Replacements in an antibody Fv designed against ribosomal protein eL14

The target was large ribosomal subunit protein eL14 from Ignicoccus hospitalis.

Target sequence: MPAIEVGRVCVIIAGRRAGKKCVIVDLIDDKFVLVTGPKELNGVKRRRMNIKHLEPLDKKVEIEKGADDAKVLEAIRQAGLEEFMKEEVKPELPVPPSLGAYL

Starting Fv, numbered sequentially along each chain: VH: QVQLQQWGAGLLKPSETLSLTCAVYGGSFIAAILSWIRQPPGKGLEWIGEIADDGITAYNPSLKSRVTMSVDTSKNQFSLKVSSVTAADTAVYFCARGRVFFPESSVWGKGTTVTVSS VL: QSVLTQPPSASGTPGQRVSISCSGSSSNIGRYNVWWYQQLPGTAPKLLIFRNNERPSGVPDRFSGSKSGTSASLAISGLRSEDEADYYCAAFDLSLRMVVFGTGTKVTVL

Co-folded model of the target and the binder:
């Protein structure tokens, strides 16, 4: 399981942004992190997010804690991940009725 | 990696209630599919049902009247009960955790043999 | 009447190609992705193919899946003795509102 840390690339797995990717830019507390897509890259706004709603991937970008979206975008490009971050993870269809509330 | 451990009574008399529990280690229940599947001796696989962590279920229509599944998110466990068992319920019972966004990462328990005496 | 029908057995010698069909309907394979499972004797099923033709990490590329219309196929190229197992297709069925498994195919390596 990849670590929850600054620069970690994640997939959002709950809510209306589910399937989209983001980068962790700050650790707020034991339940919440600050993430960004950034918005200009894939529509994911800079926002607080529950760690339980994130799946960390084996990918990282090099940023400092609290890096702004421009620096995050630059780090994504330096890592060669620009197209990867735009690509949405599609849910397996049909989504079972028991899981509809998460998506 | 995610691992499943399952347990429960393996020998039952007709009319008793089958009760099995599955614990999930190293994985979240969010966007997860928590399932029970059974396999009678020498036969194929039969889906029993599924449950999400908020308790919403879907059951095999042919078993629905006798099946109850539950989840205990504080223990990362989910359970199966099958009431009014007969010899036809003799099978190996598997629990499984699947994932809507990462179906390739699904895992199954090792199975629990349940025998209903005739 | 089984919802997903497979041949009960298939066999080949080492190095040969074996194909396993899975015959369904418009309520299942015609609408939804097909999964394939390998079950070695005395063990739990293992995911072999998902999304019709994709392999999880660790599954050799000699296993391949395909889907056409309401039928699916699993092919094992370069057959090996370790491939001797039972194989099941699976898909969601809209009419039954449940996951359905194929009848199973026992592969024997001669």
């Amino acid at each position: 399981m990849p670590a929850i840390e600054v620069g970690r690339v994640c997939v959002i797995i709950a809510g209306r942004r589910a399937g989209k990717k983001c980068v962790i830019v700050d650790l707020i507390d034991d339940k919440f992190v600050l993430v960004t897509g950034p918005k200009e890259l894939n529509g994911v706004k800079r926002r607080r997010m529950n760690i339980k709603h994130l799946e960390p991937l084996d990918k990282k970008v090099e940023i400092e804690k609290g890096a702004d979206d421009a620096k995050v975008l630059e780090a994504i490009r330096q890592a060669g991940l620009e197209e990867f971050m735009k690509e949405e993870v599609k849910p397996e269809l049909p989504v079972p009725p028991s899981l509809g509330a998460y998506l | 990696q995610v691992q499943l451990q399952q347990w429960g009574a393996g020998l039952l008399k007709p009319s008793e209630t089958l009760s099995l529990t599955c614990a999930v280690y190293g994985g979240s229940f969010i966007a997860a599919i928590l399932s029970w599947i059974r396999q009678p001796p020498g036969k194929g696989l039969e889906w029993i049902g599924e449950i999400a962590d908020d308790g919403i279920t879907a059951y095999n229509p042919s078993l629905k009247s006798r099946v109850t599944m539950s989840v205990d998110t504080s223990k990362n466990q989910f359970s199966l009960k099958v009431s009014s068992v007969t010899a036809a319920d003799t099978a190996v019972y598997f629990c499984a955790r699947g994932r809507v966004f990462f179906p390739e990462s699904s895992v199954w328990g090792k199975g629990t043999t349940v025998t209903v005496s005739s | 009447q089984s919802v997903l029908t497979q041949p009960p057995s298939a066999s080949g010698t080492p190095g040969q190609r074996v194909s396993i069909s899975c015959s369904g309907s418009s309520s299942n394979i015609g609408r939804y992705n097909v999964w394939w499972y390998q079950q070695l004797p005395g063990t739990a099923p293992k995911l072999l193919i998902f999304r019709n033709n994709e392999r999880p990490s660790g599954v050799p590329d000699r296993f391949s899946g395909s889907k056409s219309g309401t039928s699916a196929s699993l092919a094992i190229s370069g057959l090996r003795s370790e491939d001797e197992a039972d194989y099941y297709c699976a898909a969601f069925d809209l009419s039954l509102r449940m996951v359905v498994f194929g009848t199973g195919t026992k592969v024997t390596v001669l």

All structures and binding effects described here were predicted, not measured.

Design 1. VH p.Ala32Ile and p.Val100Phe were introduced together. According to the prediction, this variant bound far worse than the starting Fv, which remained the working design. VH Ala32 had made no steady contact, whereas VH Val100 had rested against target Pro91 and Leu99 and shared a backbone hydrogen bond with target Glu92. The variant could not be placed reliably, so crowding by the larger side chains was only a possible explanation.

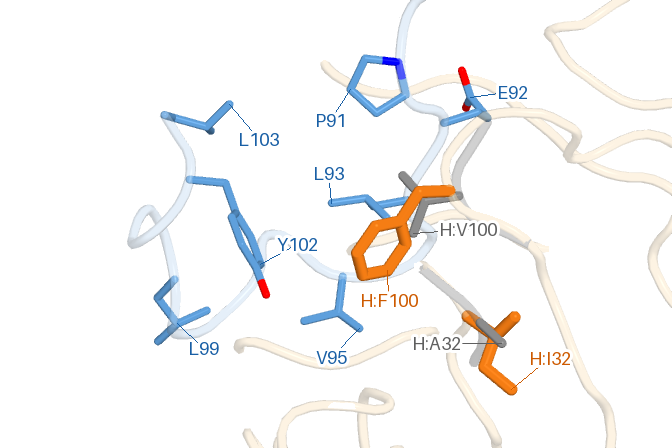
VH p.Val100Phe and p.Ala32Ile, with old side chains gray, new ones orange and target residues, including Pro91, Glu92 and Leu99, blue. These views use one predicted model apiece and draw its polar contacts as dashes; the description keeps to bonds found in a majority of the models.

Design 2. For VL p.Asn33Ser, the modelled interface bound worse, and the replacement was dropped. Serine preserved the hydrogen bond to target Glu92, but the Fv shifted, gaining contacts elsewhere while VH Glu50 and Ala52 lost interactions with target Ser98. The shorter side chain may have needed a different geometry to reach its partner.

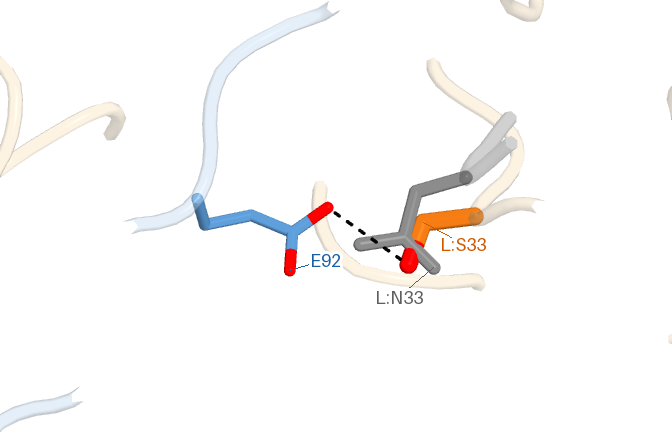
VL p.Asn33Ser beside target Glu92.

Design 3. VH p.Val100Tyr was predicted to be highly detrimental to binding and was discarded. No reliable complex emerged, suggesting that the space valine occupied by target Pro91 and Leu99 did not readily accept an aromatic ring.

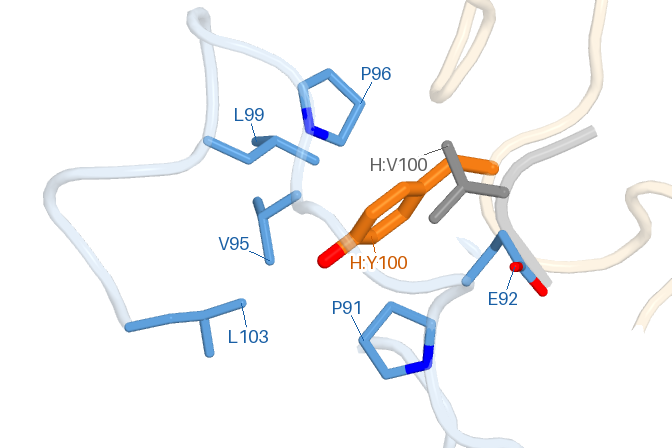
VH p.Val100Tyr with target Pro91, Glu92 and Leu99.

Design 4. With VH p.Asp53Glu and p.Gly98Phe, the computed interaction was reinforced, and this became the working design. VH Asp53 had hydrogen-bonded to target Tyr102, whereas neither new residue touched the target steadily. The contacts did not explain the gain.

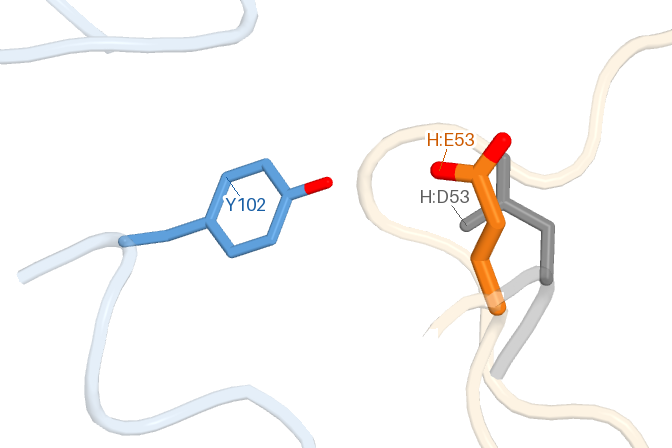
VH p.Asp53Glu near target Tyr102.

Design 5. The VH p.Ala52Ser variant was predicted to bind worse than the working design and was not kept. Alanine had lain against target Ser98 and Leu99; serine made no lasting contact, and VH Ile33 and Val100 also lost touch with that leucine. A hydroxyl without a partner may have been costly beside this target helix.

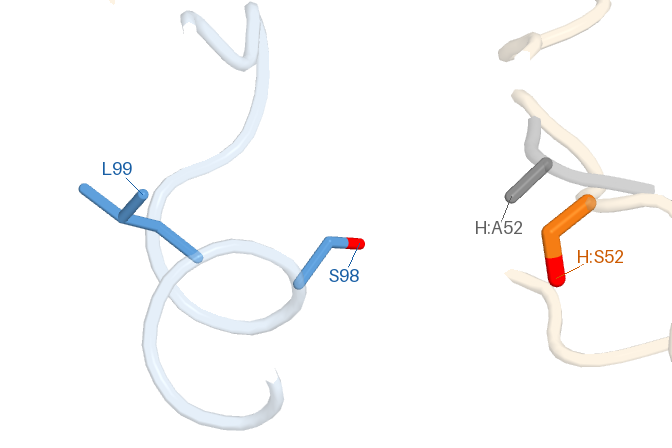
VH p.Ala52Ser with target Ser98 and Leu99.

Design 6. For VH p.Ala52Ser, p.Asp54Asn and p.Ala58Asn, all in CDR-H2, the modelled interface bound better, and all three were carried forward. VH Ser52 now hydrogen-bonded to target Ser98, and VH Asn54 settled against the same residue, which aspartate had only grazed. VH Asn58 made no steady contact. Serine's value apparently depended on its neighbours, although no single replacement could be credited.

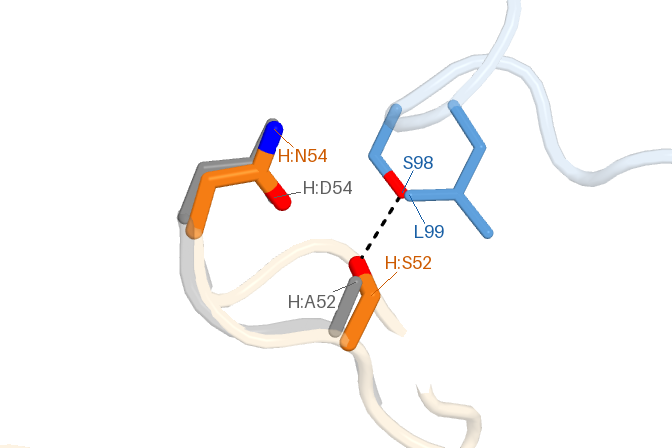
VH p.Ala52Ser and p.Asp54Asn with target Ser98 and Leu99.

Design 7. Applied to this binder, VL p.Phe92Trp was predicted to be detrimental to binding and was set aside. Either ring lay against target Pro94, but VL Asn33 lost its packing with target Glu92, and VL Arg51 its hydrogen bond to the target Lys90 backbone. The larger indole may have disturbed the neighbouring loops.

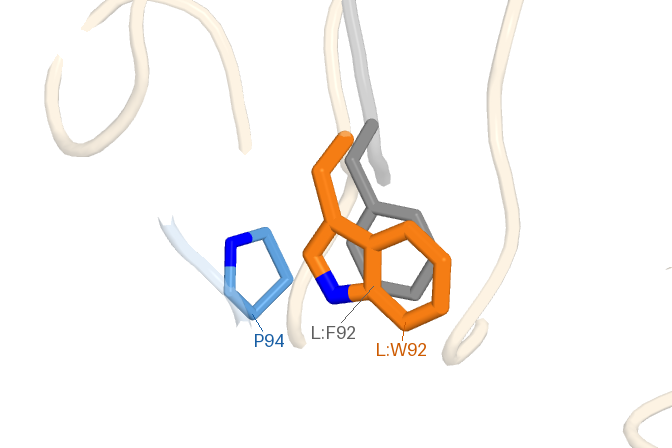
VL p.Phe92Trp beside target Pro94.

Design 8. With VH p.Ala31Met, VH p.Phe102Asn and VL p.Tyr32Phe, the computed interaction was severely undermined, and none was retained. Previously, VH Ala31 had brushed target Ile13 and Leu99, VH Phe102 had covered target Val11 and Glu55, and VL Tyr32 had met target Pro94. The variant had no dependable binding mode. Losing the aromatic cover over the target's strands was a plausible cause, but was not tested alone.

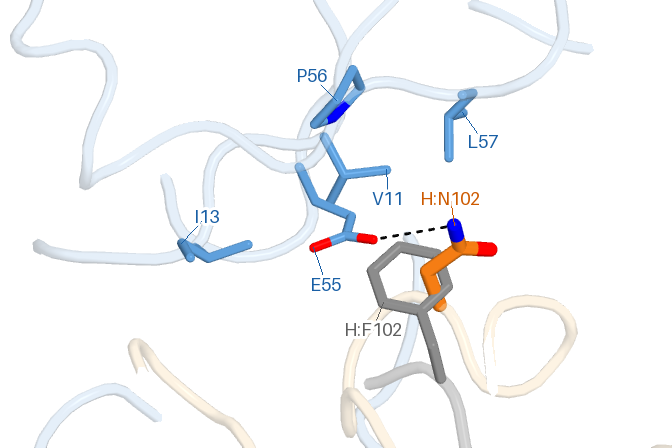
VH p.Phe102Asn with target Val11, Ile13 and Glu55.

Design 9. VH p.Ile33Phe, p.Ile56Arg and p.Val100Tyr gave a variant that, according to the prediction, bound worse, leaving the working design unchanged. VH residue 33 exchanged target Pro96 for Leu93 and Tyr102, while VH Arg56 hydrogen-bonded to the target backbone at Ser98 and Leu99. VH Tyr100 kept valine's contacts except target Leu99. The Fv shifted, perhaps to accommodate the added bulk, and VH Ser52 lost its hydrogen bond.

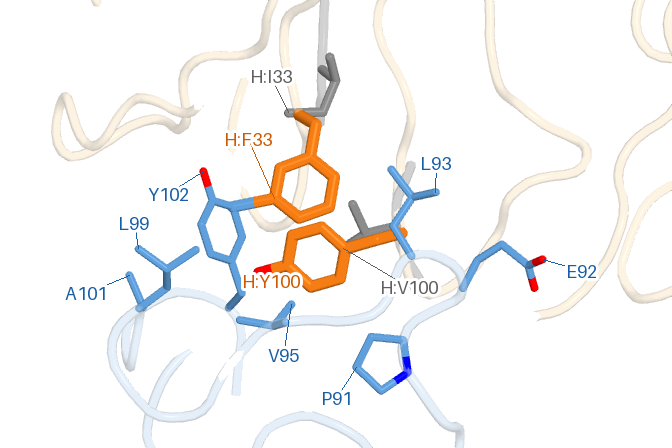
VH p.Val100Tyr and p.Ile33Phe with target Pro91, Leu93, Leu99 and Tyr102.

Design 10. For VH p.Phe98Lys, in CDR-H3, the modelled interface bound better, and the variant became the working design. Phenylalanine had by then come to rest against target Glu92, whereas lysine made no persistent contact. Longer-range attraction to that glutamate was conceivable, but direct contacts did not account for the improvement.

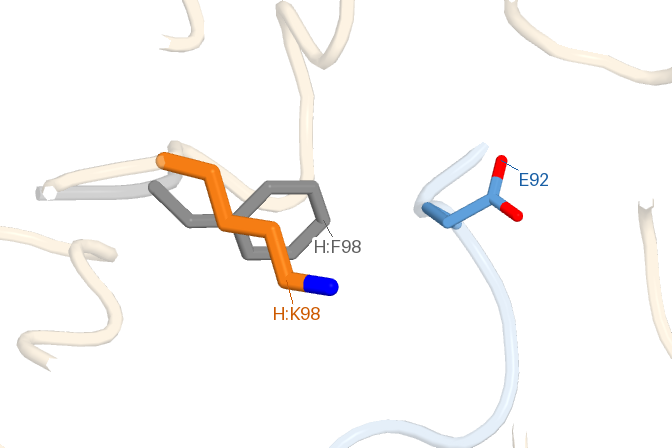
VH p.Phe98Lys near target Glu92.

Design 11. Together, VH p.Ser52Ala, VH p.Glu53Asp and VL p.Asn33Ser were predicted to be highly detrimental to binding and were rejected. VH Ala52 touched target Ser98 but lacked serine's hydrogen bond. VH Asp53 bonded to target Tyr102, as glutamate now did in the working design. VL Ser33 kept the bond to target Glu92 without asparagine's packing. These small losses may have contributed, but hardly explained so large a decline.

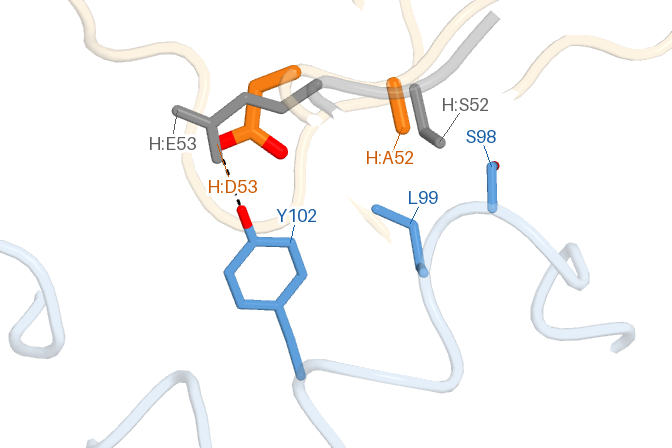
VH p.Ser52Ala and p.Glu53Asp with target Ser98, Leu99 and Tyr102.

Design 12. With VH p.Phe101Leu and VL p.Phe92Trp, the predicted interaction was greatly weakened, and both were dropped. VH Phe101 had spanned target Ile13, Ala18, Gly19, Val89, Lys90, Pro91 and Leu103; leucine reached only Ile13, Val89 and Pro91, probably underfilling this largely nonpolar site. VL Trp92 still met target Pro94 but had been unfavourable alone, so both replacements may have contributed.

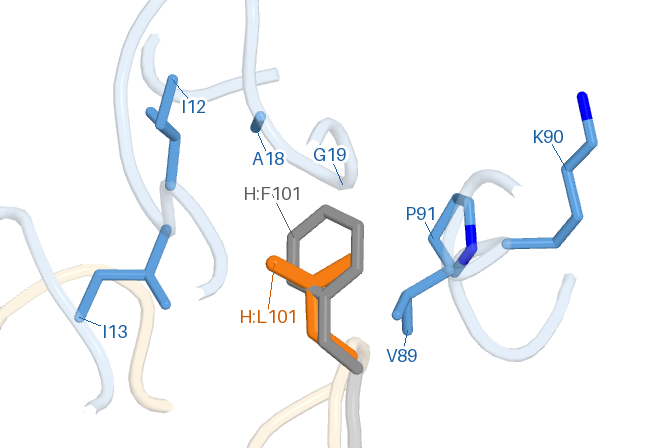
VH p.Phe101Leu with target Ile13, Ala18, Gly19, Val89 and Pro91.

Design 13. The variant carrying VH p.Ala31Met, p.Glu50Ile and p.Val100Met was predicted to bind far worse and was not adopted. In a shifted complex, VH Met31 reached target Ile13 and Tyr102, while VH Ile50 only skimmed target Leu99. VH Met100 retained the backbone bond but left target Pro91 and Leu99 for Val95 and Tyr102. The longer nonpolar side chains seemed to displace the existing fit.

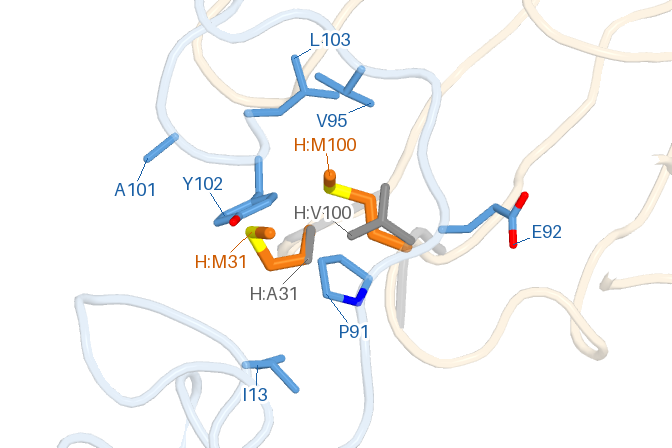
VH p.Val100Met and p.Ala31Met with target Ile13, Pro91, Val95 and Tyr102.

Design 14. For VH p.Ser52Ala with VL p.Arg31Ala and p.Asn33Ser, the modelled interface bound worse, and the working design stood. VH Ala52 met target Tyr102 instead of Ser98 and Leu99, VL Ser33 again lost packing against target Glu92, and VL residue 31 had no steady contact in either form. Nonpolar contacts with target Ile13, Pro94 and Pro96 were also lost, which may have contributed.

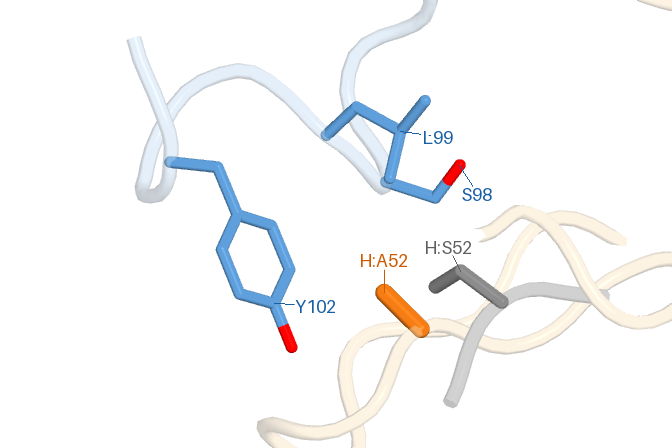
VH p.Ser52Ala with target Ser98, Leu99 and Tyr102.

Design 10 was the best overall, with a confidently modelled interface and far better predicted binding than the starting Fv. It carried VH p.Ala52Ser, p.Asp53Glu, p.Asp54Asn, p.Ala58Asn and p.Gly98Lys.

Final Fv: VH: QVQLQQWGAGLLKPSETLSLTCAVYGGSFIAAILSWIRQPPGKGLEWIGEISENGITNYNPSLKSRVTMSVDTSKNQFSLKVSSVTAADTAVYFCARKRVFFPESSVWGKGTTVTVSS VL: QSVLTQPPSASGTPGQRVSISCSGSSSNIGRYNVWWYQQLPGTAPKLLIFRNNERPSGVPDRFSGSKSGTSASLAISGLRSEDEADYYCAAFDLSLRMVVFGTGTKVTVL

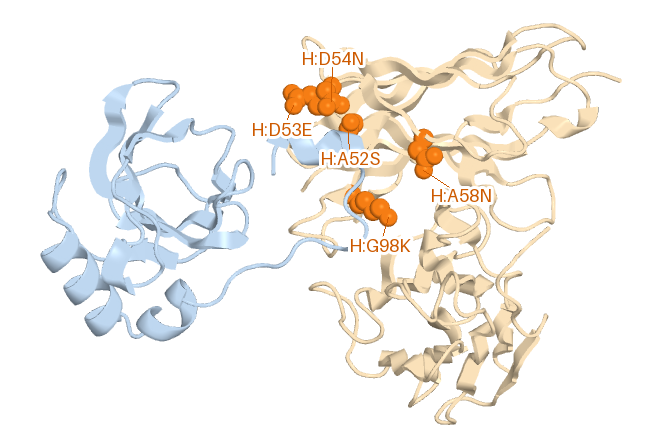
The final complex, with the target pale blue, the Fv pale orange and side chains differing from the start as orange spheres.

Overall, the predictions favoured an interface built on CDR-H3: compact VH Val100 against target Pro91 and Leu99, aromatic VH Phe101 and Phe102 over the patch around target Ile13 and Val11, and VH Arg99 salt-bridged to target Glu55. In CDR-H2 they favoured a polar combination, with VH Ser52 and Asn54 bonding to target Ser98 and VH Glu53 to target Tyr102. Target Glu92 was held by VL Asn33, Trp35 and Arg51, and target Pro94 by the rings of VL Tyr32 and Phe92. Lysine was preferred to phenylalanine at VH 98, despite lacking a steady contact. The predictions disfavoured designs with larger residues at VH 100, nonaromatic ones at VH 101 or 102, serine at VL 33, tryptophan at VL 92, or VH Ser52 without its accompanying CDR-H2 replacements.